The target is co-chaperonin GroES from Leptospira borgpetersenii serovar Hardjo-bovis.

Target sequence: MASIKPLGDRVLVEPRQEAEEKIGSIFVPDTAKEKPQEGKVVEIGSGKYEDGKLVPLEVKVGDTVLYGKYSGTEIKSEGKEYLIIRESDILAVVKK

Starting minibinder sequence: SLPAAAAVRAFVRQATRFFKYYLRRYRAAGELTPEVYEDLREAFVAGIRRSVRRRIRSPRARRRLFREGVRKLDAGGEEVLREQ

The two are predicted to dock like this:
Amino acid sequence: MASIKPLGDRVLVEPRQEAEEKIGSIFVPDTAKEKPQEGKVVEIGSGKYEDGKLVPLEVKVGDTVLYGKYSGTEIKSEGKEYLIIRESDILAVVKK
Amino acid sequence: SLPAAAAVRAFVRQATRFFKYYLRRYRAAGELTPEVYEDLREAFVAGIRRSVRRRIRSPRARRRLFREGVRKLDAGGEEVLREQ
Repeated sequence: MASIKPLGDRVLVEPRQEAEEKIGSIFVPDTAKEKPQEGKVVEIGSGKYEDGKLVPLEVKVGDTVLYGKYSGTEIKSEGKEYLIIRESDILAVVKK
Repeated sequence: SLPAAAAVRAFVRQATRFFKYYLRRYRAAGELTPEVYEDLREAFVAGIRRSVRRRIRSPRARRRLFREGVRKLDAGGEEVLREQ
């Protein structure tokens, strides 16, 4: 269980493990350089300030997000790997 | 500024690569319908919009870079559709 609350425009993501997450996937030939990184949003920050006003994040807890291989900062908590990334580094949100 | 615009364009390139990857994945599964295509496209367009808004202050530059980004994304999608 994550005990980390991201601040501001940051999002806490649990990266998806390939061996665990073949649901709906077919076996498509894949090069490592073409494969995007996927993760589930487990916590979100309070938002970002624009022109002095707090704008909430578009991303919500439970969303699956796609991000680049070197995005964000890895954090380990209770044996699980997490990633803190900025909302602006999320390439796409796949709704449940 | 030039560094900010370059960051947006790099983001767009990565978004386009991922968009194409997922289109191919759905196609291989026999599940690539117009609805799925549009849902994926809208997700990546939203990502481009976030990148532009975060990095670019000028409204005129925002519109230009957003339209440029969407055009590149769409060209990538069309490339996948032609691969048959």

Every structure and every statement about binding here comes from computation, and none from experiment.

## Mutant 1: R50→Q

The starting design is the first template, and replacing R50 in its helix 2 with glutamine makes predicted binding much weaker. R50 lies against target E58 and E87, forms a salt bridge with E58 and donates a hydrogen bond to the backbone of target I90. The mutant cannot be placed reliably on the target, so its contacts are unknown. Glutamine can donate hydrogen bonds too, but it probably lacks the reach and charge that this acidic site favors.

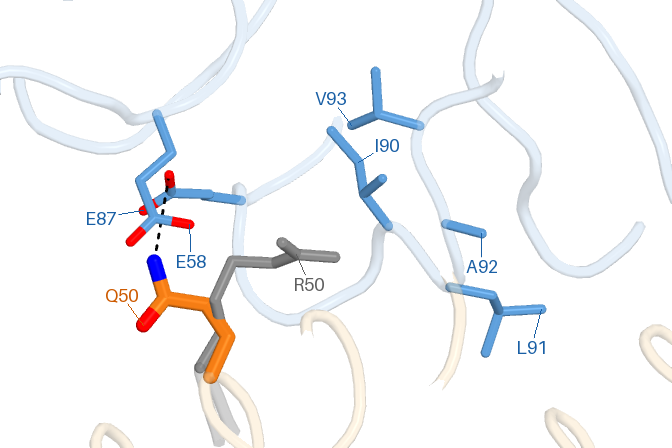
R50→Q near target E58, E87 and I90, with the old side chain in gray, the new one in orange and target residues in blue. Only one of the repeated predictions is pictured each time, with dashes for its possible hydrogen bonds; the discussion ignores those that don't recur across predictions.

## Mutant 2: F44→L and R55→A

With F44→L and R55→A together in helix 2, the modelled interaction gets much weaker. In the template, F44 rests on a hydrophobic patch of target L66, L91 and A92, while R55 forms a salt bridge with target D89. Leucine offers less surface than phenylalanine, and alanine cannot pair with a charge. No dependable complex emerges, and either replacement could be responsible.

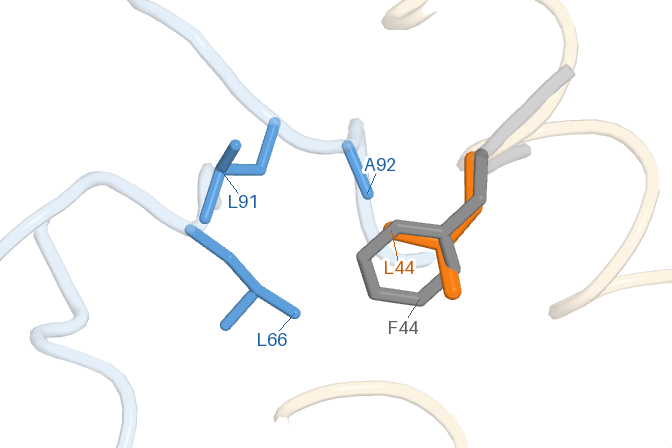
F44→L beside target L66, L91 and A92.

## Mutant 3: F44→Y and R53→N

The mutant carrying F44→Y and R53→N is expected to be a far weaker binder. Tyrosine adds a hydroxyl to the ring that meets target L66, L91 and A92, and asparagine removes the charge that pairs binder R53 with target E50. The binding arrangement becomes uncertain, and the two effects cannot be separated here.

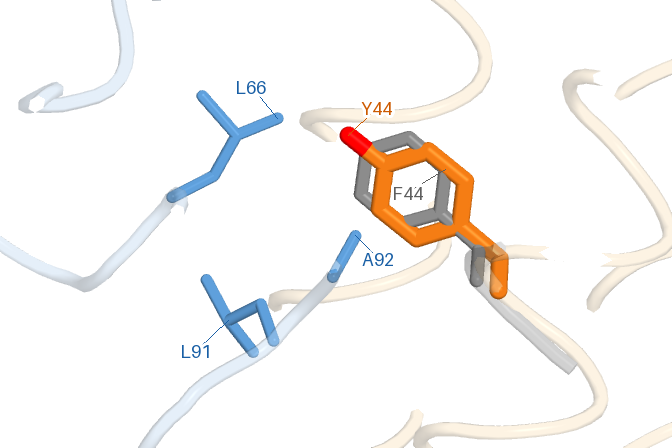
F44→Y with target L66, L91 and A92.

## Mutant 4: F11→H

In helix 1, F11→H is predicted to be harmless, though it brings no gain and is not kept. F11 touches target D89, I90 and L91, whereas the smaller, more polar histidine retains only L91. Elsewhere, binder R54 comes near the like charge of target K48. The tolerance suggests that a ring reaching L91 is enough at this position.

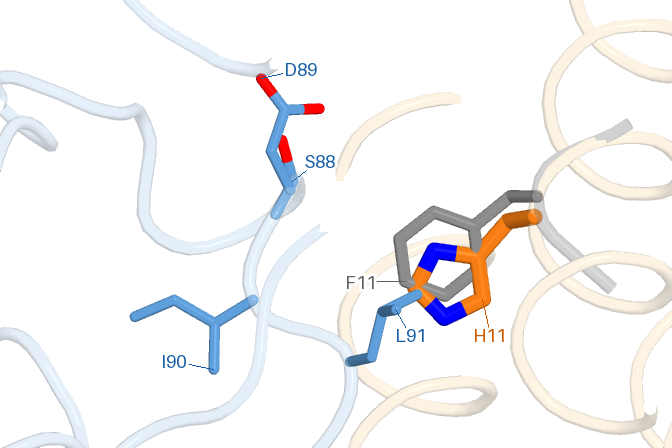
F11→H next to target D89, I90 and L91.

## Mutant 5: F11→L and R55→Y

The predicted effect of combining F11→L with R55→Y is strongly negative. Leucine replaces the flat ring lying against target D89, I90 and L91, and tyrosine cannot reproduce the salt bridge to D89. The mutant has no trustworthy bound structure. Like mutant 2, it lacks binder R55, which casts suspicion on that loss without isolating it.

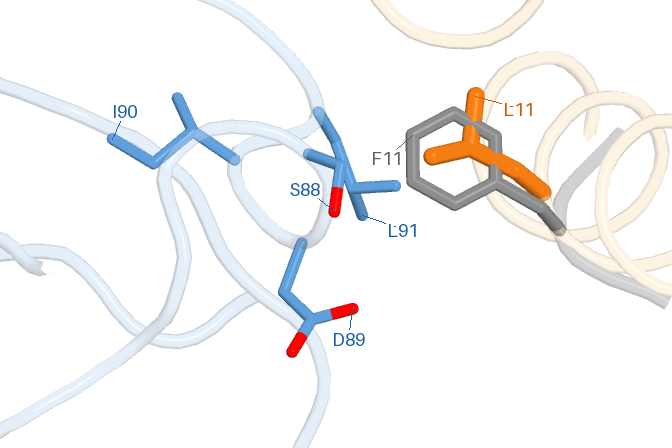
F11→L alongside target D89, I90 and L91.

## Mutant 6: A15→K and F44→I

Predicted binding is much weaker when A15→K accompanies F44→I. A15, in helix 1, only grazes target L91, so lysine would put a long, charged side chain beside a hydrophobic residue. Isoleucine, branched close to the backbone, may also cover target L66, L91 and A92 less well than F44. Both explanations are inferences, since the mutant finds no clear position on the target.

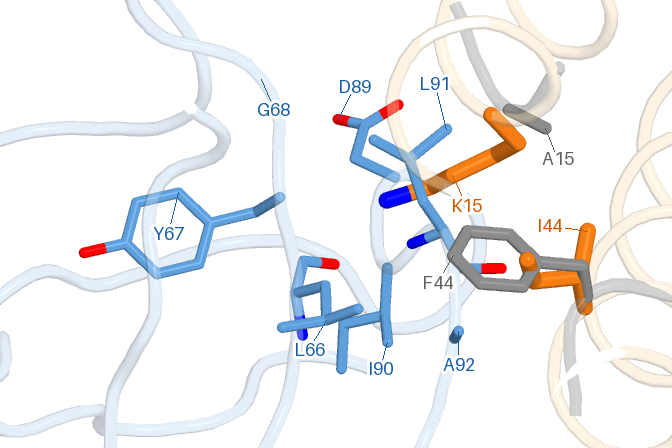
F44→I and A15→K, with the mutant laid onto the template's pose, near target L66, L91 and A92.

## Mutant 7: R55→E

On its own, R55→E is predicted to be harmful. The template's arginine pairs with target D89, and glutamate would turn that attraction into repulsion between two carboxylates. Although the new contacts cannot be established, this single replacement supports the idea that the salt bridge matters. Its loss may also contribute to the outcomes of mutants 2 and 5.

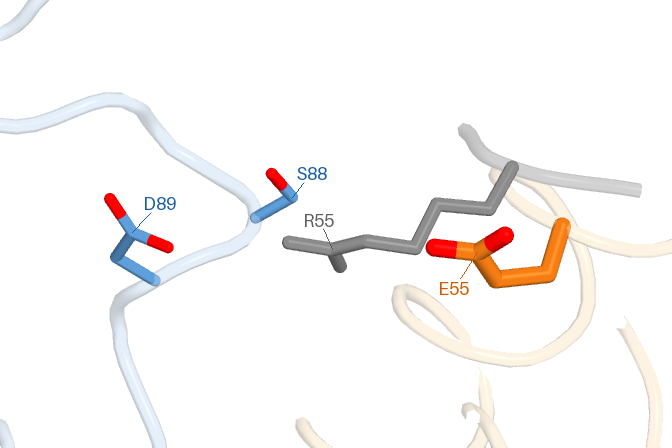
R55→E beside target S88 and D89.

## Mutant 8: Y22→L and R53→Q

The modelled interaction gets weaker with Y22→L and R53→Q. Y22, in helix 1, lies against target P36 and L66 and makes a hydrogen bond to target E38. Leucine keeps hydrophobic character but has no group to make that bond, while glutamine gives up the salt bridge to target E50. Each replacement removes a partner for an acidic residue, but the complex is too uncertain to show which matters.

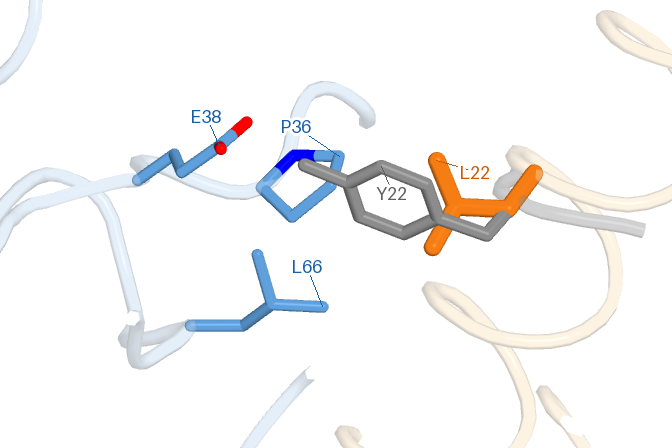
Y22→L among target P36, E38 and L66.

## Mutant 9: R17→Y and F44→I

Pairing R17→Y with F44→I is expected to give a weaker binder. R17, in helix 1, has no lasting contact with the target, whereas F44 covers target L66, L91 and A92. Loss of the ring at position 44 is therefore the likelier cause. The mutant's placement is unresolved, however, and an effect of the new tyrosine cannot be excluded.

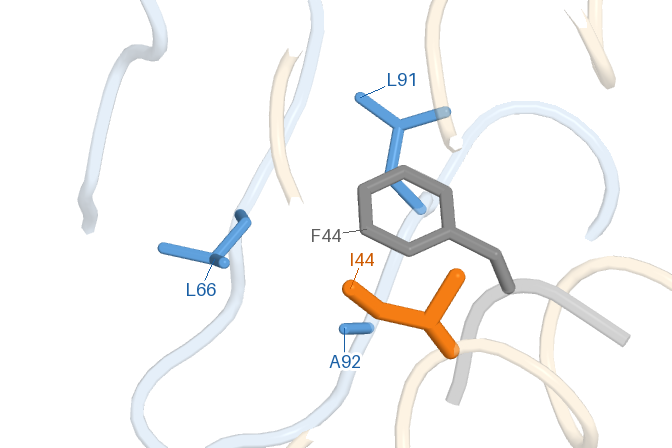
F44→I near target L66, L91 and A92.

## Mutant 10: Y22→K

With Y22→K, predicted binding is stronger, and this mutant becomes the template. The tyrosine's contacts with target P36 and L66 and its hydrogen bond to E38 give way to salt bridges with target E21 and E38. Nearby, binder Y21 gains a hydrogen bond to target D30, and binder R25 gains hydrogen bonds to the backbone of target V28 and P29.

A flexible, positive side chain appears to suit these acidic surroundings, offering an attraction that the leucine of mutant 8 cannot. The neighbors' new bonds may supply part of the benefit.

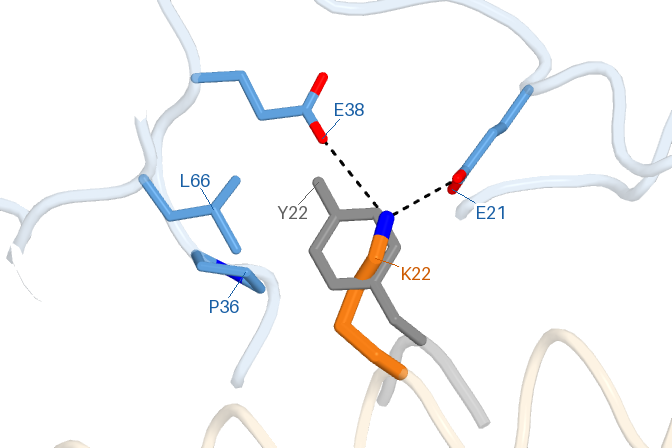
Y22→K with target E21, P36, E38 and L66.

## Mutant 11: R53→Y

The predicted effect of R53→Y is neutral, and the template keeps its arginine. The salt bridge to target E50 disappears, tyrosine finds no stable partner, and binder Y21 loses its contact with target E34. The pairing with E50 thus seems dispensable in this template. That hints that the accompanying replacements matter more in mutants 3 and 8, although those derive from the starting design.

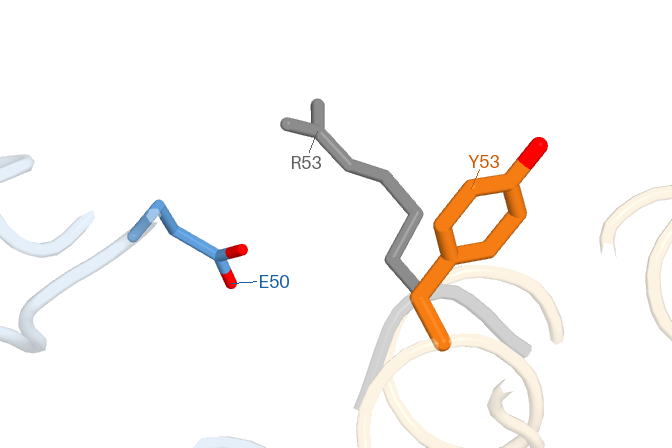
R53→Y and target E50.

## Mutant 12: G47→W

Introducing G47→W into helix 2 is predicted to be very harmful. G47 makes only glancing contact with target I90 and L91, and the mutant has no well-defined binding position. Light contact need not mean spare room: glycine may let the helix approach the target so closely that an indole ring cannot fit.

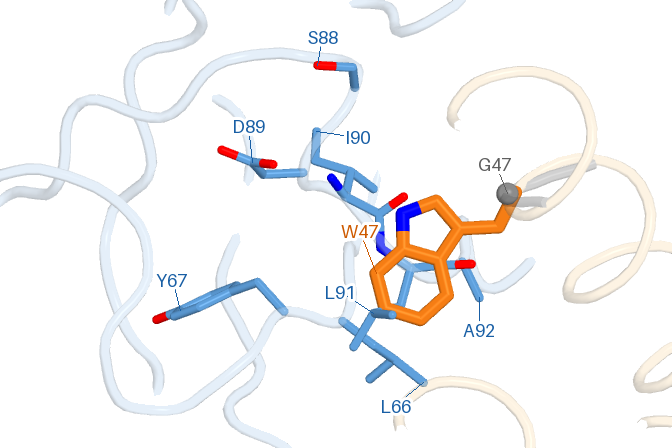
G47→W, with the mutant superimposed on the template's pose, near target I90, L91 and their neighbors.

## Mutant 13: F18→T

The modelled interaction gets stronger with F18→T in helix 1, and the replacement joins K22 in the template. F18 contacts target P36, G68 and L91, and the smaller threonine keeps P36 and L91. Binder K22 and R25 both lose salt bridges to target E21, and R25 loses its hydrogen bond to the backbone of target V28. These losses do not explain the improvement, but a large ring is evidently unnecessary here.

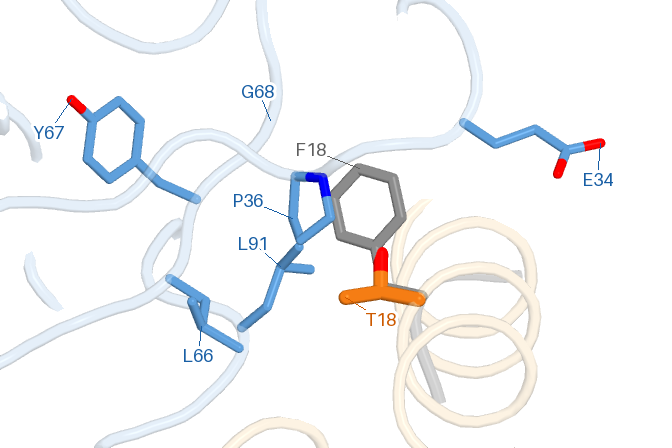
F18→T among target P36, G68 and L91.

## Mutant 14: A43→F

A43→F, in helix 2, is expected to produce a much weaker binder. Alanine just brushes target L91, A92 and V93, and with phenylalanine the complex can no longer be modelled with confidence. As at binder position 47, one helical turn away, the likely problem is bulk where the two proteins already sit close together.

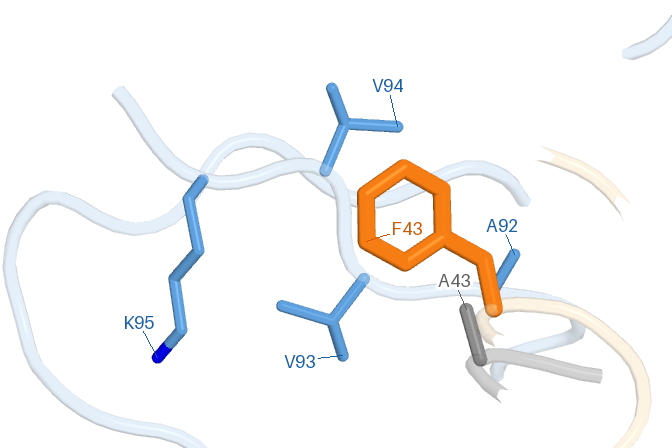
A43→F beside target A92, V93, V94 and K95.

## Mutant 15: A15→G

Predicted binding is about the same after A15→G, which is not carried forward. Glycine, like alanine, makes only marginal contact with target L91. A salt bridge from binder R53 to target E50 is regained in this model without evident benefit. The alanine methyl group seems to contribute little to the interface.

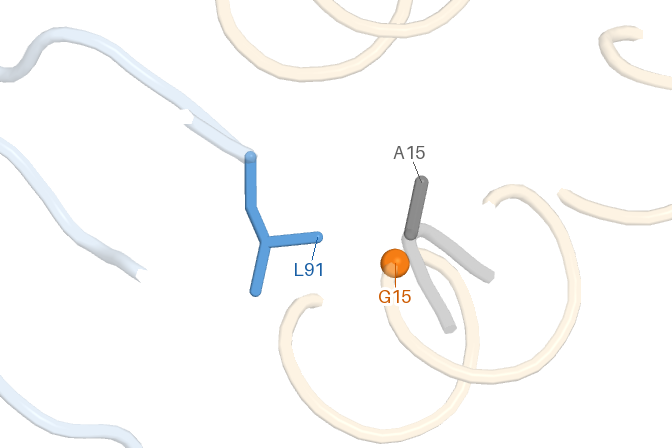
A15→G next to target L91.

## Mutant 16: F44→Y

Made alone, F44→Y is predicted to be harmless but no improvement, so F44 stays. In the current template, phenylalanine contacts target L91 and A92, while tyrosine contacts L66 and A92. Binder K22 shifts from target L66 to P36, and binder R50 and R54 lose their salt bridges to target E58 and D9, respectively.

Either aromatic ring therefore serves here. The large predicted loss in mutant 3 may reflect R53→N, the combination of replacements or the different template.

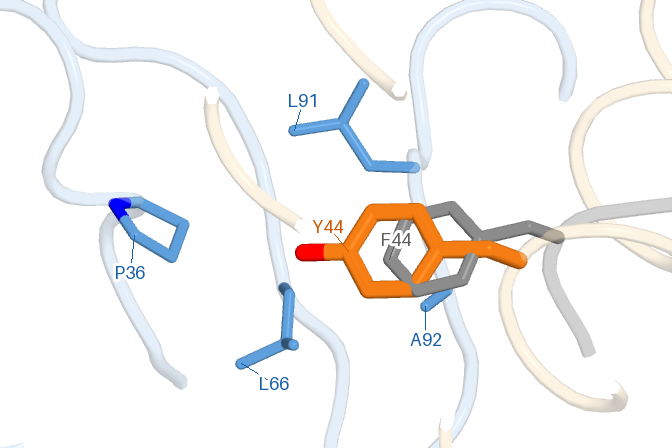
F44→Y with target P36, L66, L91 and A92.

## Mutant 17: Y21→W and R54→A

Together, Y21→W and R54→A are predicted to be helpful, and both enter the template. In helix 1, tryptophan meets the same target residues as tyrosine, E34, K35 and P36, with a broader ring. In helix 2, R54 has mixed surroundings: it forms a salt bridge with target D9 and touches K48 and S88, but sits near the positive charges of target K48 and R86. Alanine keeps only a faint contact with S88.

The gain could come from better packing at position 21, relief of repulsion at position 54 or both, since neither replacement is tested alone.

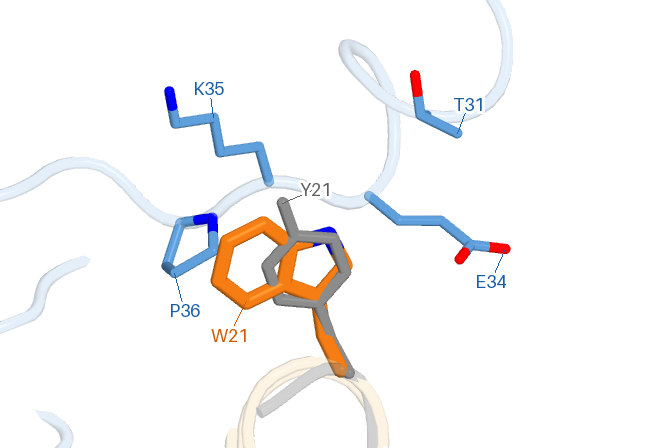
Y21→W alongside target T31, E34, K35 and P36.

## What the target favors

The best design is mutant 17, which carries F18→T, Y21→W, Y22→K and R54→A. Its interface is modelled with confidence, and its predicted binding is far stronger than that of the starting design.

Final sequence: SLPAAAAVRAFVRQATRTFKWKLRRYRAAGELTPEVYEDLREAFVAGIRRSVRARIRSPRARRRLFREGVRKLDAGGEEVLREQ

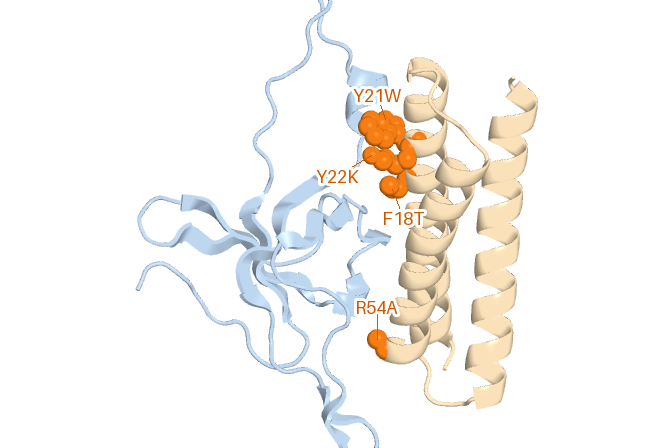
The whole final complex, with the target in pale blue, the binder in pale orange and side chains that differ from the start as orange spheres.

The predictions favor a binder that covers the hydrophobic surface around target L91, using F11, Q14 and T18 from helix 1 and F44 from helix 2. Position 11 tolerates histidine, and position 18 does better with threonine than with phenylalanine. An aromatic ring is the safest choice at 44: every mutant with leucine or isoleucine there is predicted to bind more weakly, though each also carries another replacement. Binder positions 43 and 47 are best kept small, since a large ring at either is predicted to be very harmful.

Around this center, the predictions favor an aromatic residue at binder position 21, against target E34, K35 and P36, and lysine at position 22. That lysine first pairs with target E21 and E38 but rests against L66 in the final complex, so its value may not be purely electrostatic.

Each arginine needs to be judged by its surroundings. The models favor keeping binder R50, which reaches target E58 and the I90 backbone, and binder R55, where a negative charge facing target D89 is to be avoided. Binder R53 appears replaceable despite its salt bridge, and binder position 54, near target K48 and R86, needs no positive charge in the best design.